Side-chain recognition of a Pseudomonas receiver domain by a minibinder

The target is a cyclic-phosphate processing Receiver domain-containing protein from Pseudomonas. Its sequence is: MKVFLDDERPTPDGWIRAYWLDEVISLLLTGSVRLLSLDHDLGDDQRGTGYDVILWIEREVALNGFSPPTILIHSANPAAAQRMNAGVESVLRLVSESAKNLEVINERNGLWR

The site spans several strands, their neighbouring loops and one face of a helix. Against it lies a 68-residue binder of two helices joined by a loop, whose starting sequence is: NLYEILQKMLRIIIEIMMELLRIMEEELQQGGGDDEEIEELAEIYQGLLRIMKALMRIMREVEEEEQQ

Co-folded model of the target and the binder:
């Protein structure tokens, strides 16, 4: 599944359009999203931005060992794109740290075998 | 030492993965929907992600062996 989060741009062929943060989260929870491309500005900041998707993924990687999709950024806003790229790099570092932390936590609690 | 070498490898892998993302982003913008190259690069990216997880497991095992 390839998901394109945008409120204005045409959806690329073979991609599924999402408009809002909650829609992307629902799709991510299926475990079937392989590619995710994010705009930042979705027309109503009270309903979230593309950056909020990256923060949700980051949290789920850190807390639950979520395996992130390939995350692409297509924002035309340079400042937003820079923040989102930094967030994606943070997700990758957390994938590494989360695996190590889960093993340490399991060992301390006696949950590993 | 081995642990420091593995940490440097993880940082290099992340840098490669971020470069792969930039390439895919440019192709999506310019290609307008030609996904074949993007999907190939995404498979490589996901392969690197799996390698990162395996390296962390190896680093954990090395630490445990040194404590025995």
């Amino acid at each position: 599944m390839k998901v394109f989060l945008d409120d204005e741009r045409p959806t690329p062929d073979g991609w599924i359009r999402a408009y809002w943060l909650d829609e992307v989260i629902s799709l991510l929870l299926t475990g079937s999203v392989r590619l995710l491309s994010l705009d930042h500005d979705l027309g109503d900041d009270q309903r979230g931005t593309g950056y909020d998707v990256i923060l949700w993924i980051e949290r789920e990687v850190a807390l639950n060992g979520f395996s992130p999709p390939t995350i692409l950024i297509h924002s035309a806003n340079p400042a937003a794109a820079q923040r989102m790229n930094a967030g994606v790099e943070s997700v990758l570092r957390l994938v590494s740290e989360s695996a190590k932390n889960l093993e340490v936590i399991n060992e301390r609690n006696g949950l590993w075998r | 030492n081995l642990y420091e070498i593995l940490q440097k490898m993880l940082r290099i892998i992340i840098e490669i993965m971020m470069e792969l993302l930039r390439i895919m982003e440019e192709e999506l913008q310019q290609g307008g929907g030609d996904d074949e190259e993007i999907e190939e690069l995404a498979e490589i990216y996901q392969g690197l992600l799996r390698i990162m997880k395996a390296l962390m497991r190896i680093m954990r095992e090395v630490e445990e062996e040194e404590q025995q």

On the target, Leu35, Leu72, Val88, Leu92 and Val95 supply a hydrophobic surface, with Pro12, Trp15 and the basic Lys2 and Arg34 toward one end, and Ser96 and Lys100 toward the other. Each mutant is made from, and compared with, the best binder so far, called the working design. All structures and outcomes here are computed predictions, untested by experiment.

Mutant 1. Met52Arg/Met56Phe gives a large predicted loss. Both methionines, on the binder's second helix, originally rest against target Ser96. Arg52 hydrogen-bonds to that serine but brings its positive charge near target Arg93, while Phe56 leaves target Ser96 and Lys100 for Glu97. The binder shifts, perhaps through repulsion, added bulk or both.

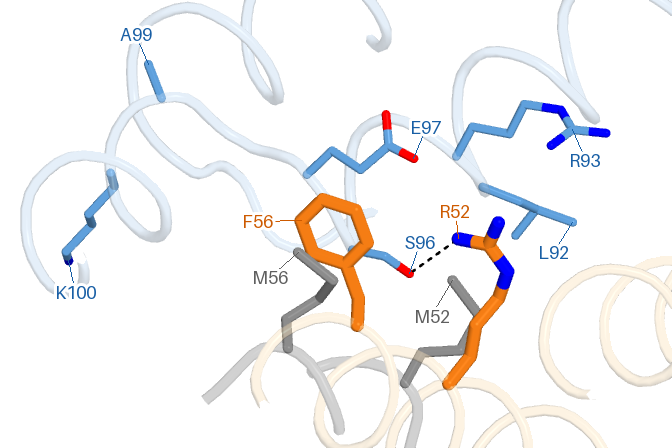
Met52Arg/Met56Phe beside target Arg93, Ser96, Glu97 and Lys100, with old side chains gray, new ones orange and target residues blue. These views use one predicted model apiece and draw its polar contacts as dashes; only those that persist from model to model count as bonds in the text.

Mutant 2. With Ile14Thr/Met24Tyr, the predicted loss is large. In the first helix, Ile14 covers target Leu92 and Arg93, and Met24 covers target Thr70 and Leu72. The mutant cannot be placed reliably, so its contacts are unknown; threonine offers less hydrophobic surface, and tyrosine may fit less readily than flexible methionine.

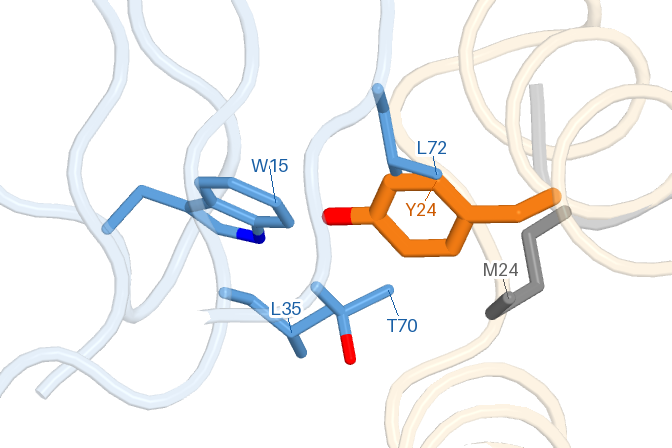
Met24Tyr, overlaid on the earlier pose, near target Thr70 and Leu72.

Mutant 3. Leu28Lys/Ala42Ile brings a large predicted loss and no dependable binding geometry. Leu28 normally lies against target Pro12 and Trp15, where a charge could be costly to bury. Ala42 sits against target Leu35 and Thr70, possibly too closely to allow a branched replacement.

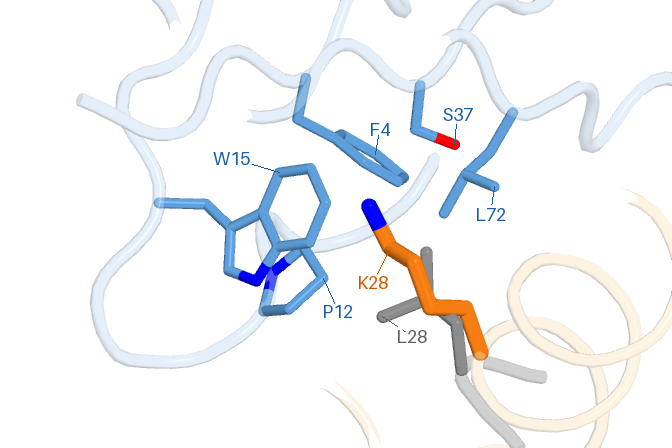
Leu28Lys, overlaid on the earlier pose, near target Pro12 and Trp15.

Mutant 4. Glu39Trp/Leu49Tyr is a large predicted loss. The first edit removes a salt bridge to target Lys2; the second puts a polar-tipped ring where leucine meets target Pro68 and Val95. Either could be responsible, and the modelled complex is too uncertain to distinguish them.

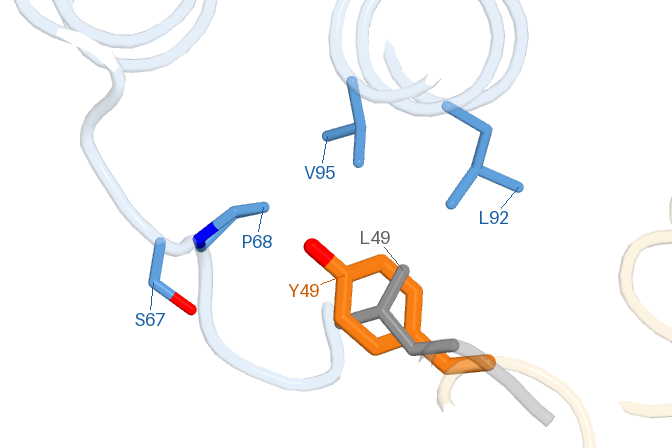
Leu49Tyr with target Ser67, Pro68, Leu92 and Val95.

Mutant 5. For Leu21Phe/Leu28Val, a large loss is predicted, with the binder's position unresolved. Both edits stay hydrophobic, which suggests that shape also matters. Phenylalanine may crowd target Leu72, the partner of binder Leu21, or valine may fall short of target Pro12 and Trp15.

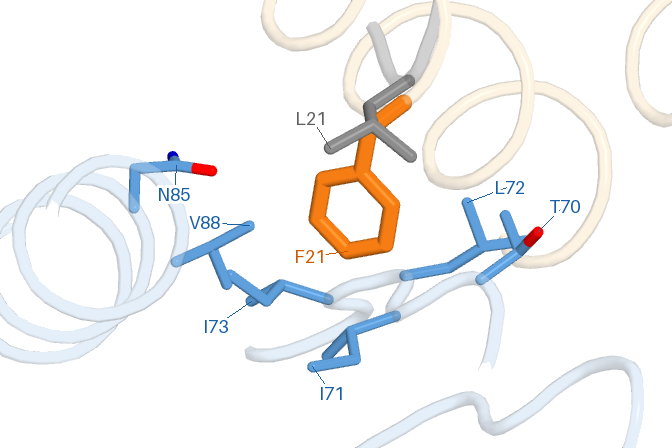
Leu21Phe, overlaid on the earlier pose, near target Leu72 and Val88.

Mutant 6. Asp35Ser/Gln46Glu yields a predicted gain and becomes the working design. Position 46 trades hydrogen bonds with target Thr70 and the Pro68 backbone for a salt bridge to target Arg34. Ser35 gives up the aspartate's links to target Lys2 and Trp15, but the binder's loop compensates: the Gly33 backbone hydrogen-bonds to both, and Asp34 pairs with the lysine. The new charge pair, the rearranged loop contacts or both may account for the gain.

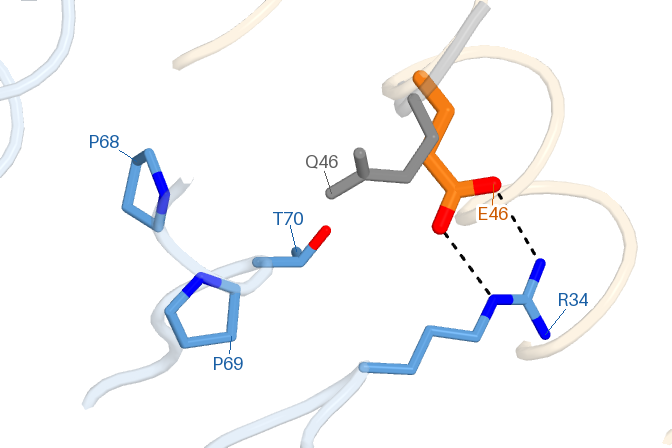
Gln46Glu with target Arg34, Pro68 and Thr70.

Mutant 7. Met24Gln/Met56Phe produces a large predicted loss, leaving no trustworthy arrangement to inspect. Glutamine introduces a polar amide where Met24 touches target Leu72. Phenylalanine again replaces the methionine beside target Ser96 and Lys100, hinting that a rigid ring fits poorly there.

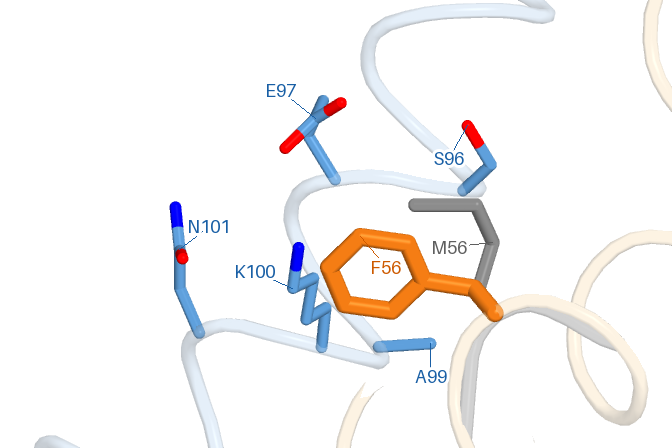
Met56Phe, overlaid on the earlier pose, near target Ser96 and Lys100.

Mutant 8. Leu28Tyr/Lys53Leu leads to a large predicted loss and an uncertain placement. Tyrosine may be too big for the leucine's seat on target Pro12 and Trp15. Binder Lys53, although charged, lies along target Val95 and Ala99, a contact that shorter, branched leucine may not reproduce.

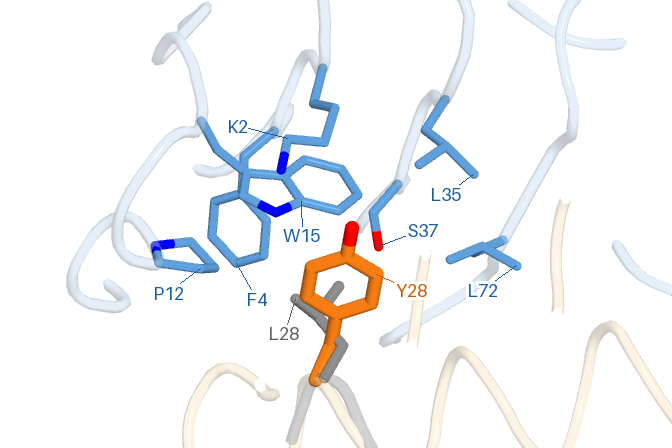
Leu28Tyr, overlaid on the earlier pose, near target Phe4, Pro12 and Trp15.

Mutant 9. The prediction for Glu39Tyr/Glu46Ala is a large loss. In the working design, Glu39 forms salt bridges with target Lys2 and Arg34, and Glu46 with that same arginine. Without these acids no reliable complex emerges, plausibly because the basic patch has lost complementary charge.

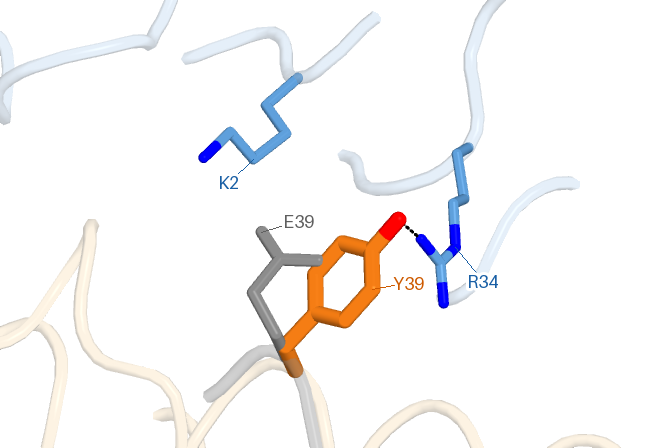
Glu39Tyr with target Lys2 and Arg34.

Mutant 10. Leu21Tyr/Glu43Arg registers a large predicted loss, and its contacts cannot be assigned. Tyrosine enlarges the side chain facing target Leu72. Binder Glu43 only grazes target Arg34, but reversing its charge could introduce repulsion there.

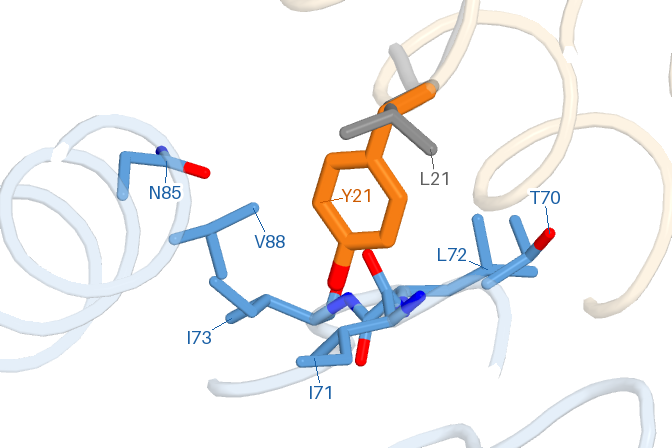
Leu21Tyr, overlaid on the earlier pose, near target Leu72, Asn85 and Val88.

Mutant 11. Leu21Asp/Glu25Arg results in a large predicted loss, with no well-defined docking. Aspartate would set a charge against hydrophobic target Leu72. Binder Glu25 leans on target Leu72 and Ile73 and hydrogen-bonds to the latter's backbone, an arrangement that the longer, positive arginine is unlikely to preserve.

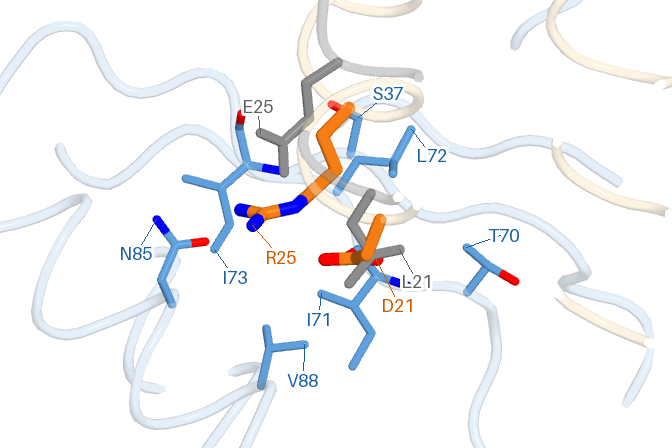
Leu21Asp/Glu25Arg, overlaid on the earlier pose, near target Leu72 and Ile73.

Mutant 12. With Glu25Gln/Met56Ala comes a predicted gain, and both edits are carried forward. Gln25 stays against target Ile73 without the backbone hydrogen bond, and Ala56 keeps target Ser96 while releasing Lys100. That lysine loses its salt bridge with binder Glu63 and gains a hydrogen bond with binder Tyr3, while binder Leu10 and Ile14 meet target Ser96 and Leu92, respectively. Alanine may let the first helix settle closer, or neutral glutamine may be easier to bury.

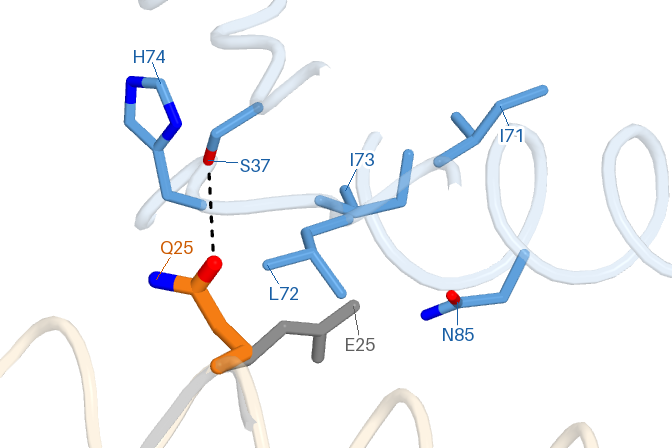
Glu25Gln with target Leu72, Ile73 and His74.

Mutant 13. Ile14Arg/Arg60Lys leaves the prediction essentially unchanged and is not retained. Arg14 touches target Leu92 and Arg93 as isoleucine does, presumably through its hydrocarbon stem. Lys60 simply rests on target Lys100, giving up hydrogen bonds to that residue's backbone and to target Asn101, and a salt bridge with target Glu103. These peripheral polar contacts may contribute little.

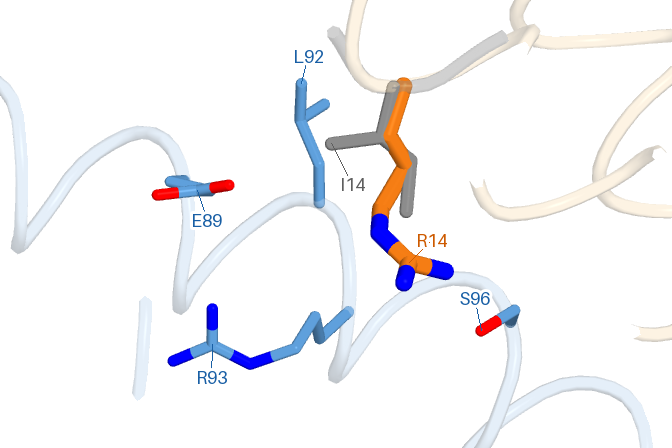
Ile14Arg with target Glu89, Leu92 and Arg93.

Mutant 14. Asp34Leu/Glu39Val incurs a large predicted loss. Position 34 exchanges an acid near target Asp13 for a leucine nestled among target Phe4, Pro12, Trp15 and Ser37. Val39, however, forfeits the salt bridges to target Lys2 and Arg34 and only brushes Trp15 and Leu35. The binder shifts, and its Tyr3, Leu10 and Ile14 lose contacts with the target helix, costs that appear to outweigh the new packing.

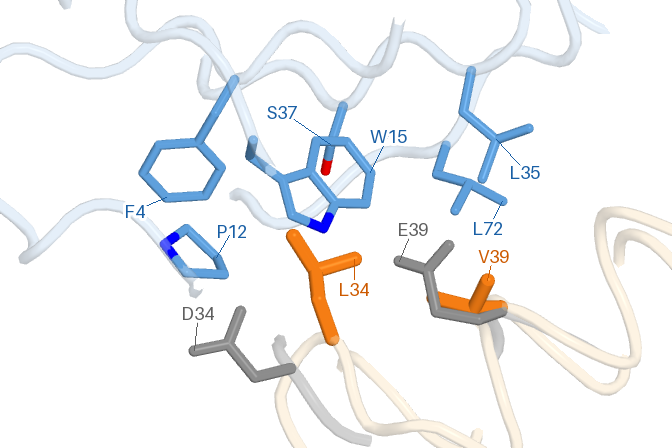
Asp34Leu/Glu39Val near target Phe4, Pro12, Trp15 and Leu35, with the old binder overlaid on the new pose.

Mutant 15. Tyr3Arg/Lys53Ala is a predicted loss. Arg3 finds no stable partner in place of the tyrosine's hydrogen bond to target Lys100, whose charge may repel it. Ala53 loses target Val95 and scarcely reaches Ala99, so both edits thin the contact with the target helix.

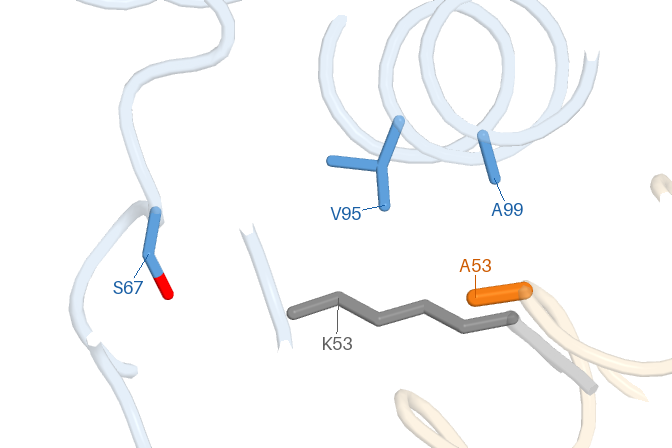
Lys53Ala with target Ser67, Val95 and Ala99.

Mutant 16. For Leu10Tyr/Ala56Leu, a loss is predicted. Tyr10 merely skims target Arg93 and Ser96, whereas leucine sits against the serine. Leu56 reaches target Ser96 and Glu97, but binder Tyr3 and Met59 disengage from target Lys100. Extra bulk here may hold the helices apart.

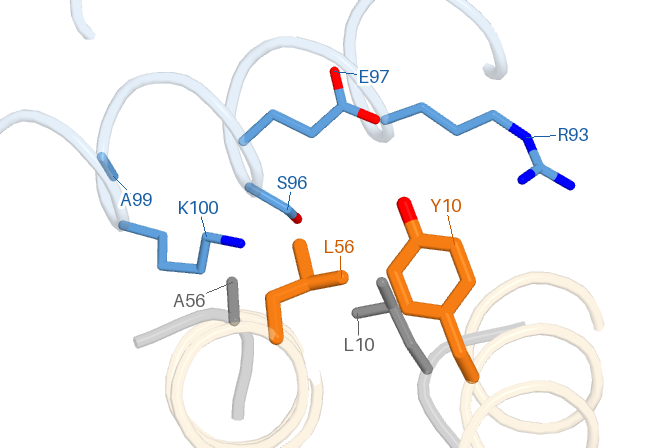
Leu10Tyr/Ala56Leu with target Arg93, Ser96, Glu97 and Lys100.

Mutant 17. Leu10Arg/Asp34Ser gives a predicted loss. Arg10 keeps the contact with target Ser96, adding a hydrogen bond to it and a salt bridge to target Glu97. Ser34 touches target Asp13 without the former like-charge pairing. These apparently favorable contacts do not explain the result.

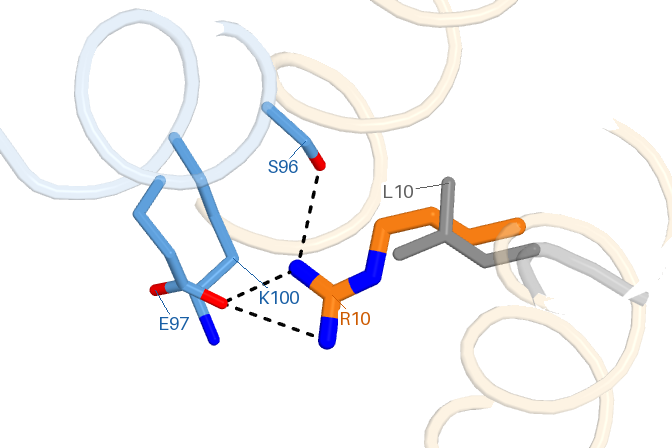
Leu10Arg with target Ser96, Glu97 and Lys100.

Mutant 18. Asp34Glu/Ile38Phe brings a predicted gain and is adopted. Where Ile38 hardly reaches target Leu35, Phe38 spreads across target Trp15, Leu35 and Leu72. Glu34 now touches target Asp13, although their like charges remain close. The ring's fuller hydrophobic contact is a plausible cause, but neither edit is tested alone.

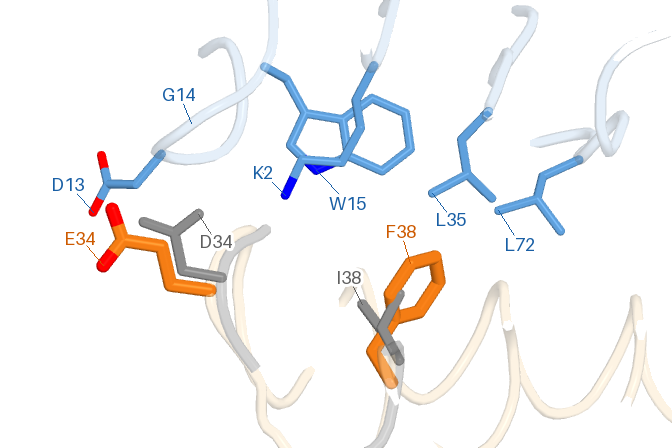
Asp34Glu/Ile38Phe with target Asp13, Trp15, Leu35 and Leu72.

Mutant 18 is the best design overall, a large predicted gain over the start. It carries Glu25Gln/Asp34Glu/Asp35Ser/Ile38Phe/Gln46Glu/Met56Ala, and its complex is modelled with confidence. Its sequence is: NLYEILQKMLRIIIEIMMELLRIMQEELQQGGGESEEFEELAEIYEGLLRIMKALARIMREVEEEEQQ

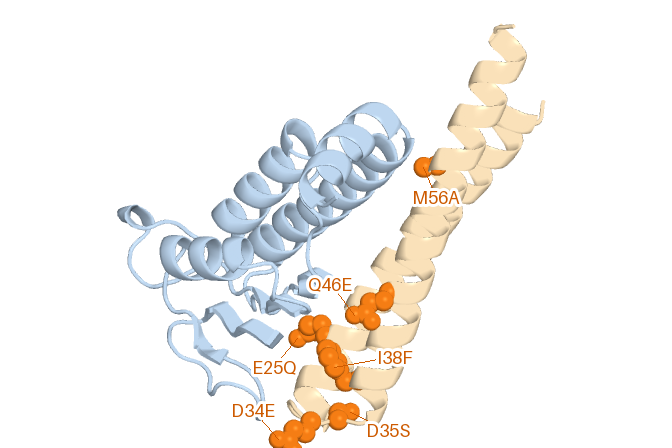
The final complex, with the target pale blue, the binder pale orange and side chains that differ from the start as orange spheres.

Because the edits come in pairs, preferences at single positions are inferences. The predictions favor an aliphatic face on the binder's first helix: Leu10, Met17 and Met18 along the target helix, Leu21 and Met24 on target Leu72, and Leu28 on target Pro12 and Trp15. They also favor an aromatic ring at binder position 38, glutamine at 25 against target Ile73, and acids at binder positions 39 and 46 opposite target Arg34. Toward target Val95, Ser96 and Lys100, the preferred binder has a long side chain at 53, a small one at 56 and a hydrogen-bonding tyrosine at 3, while 14 and 60 appear more tolerant.

The predictions disfavor rings or charges at binder positions 21 and 28, shortening Leu28, polar replacements at 10 and 24, bulk at 56 and removal of the acids facing the basic patch. They reward added contacts less reliably than they penalize disturbance of this hydrophobic face and its charged border.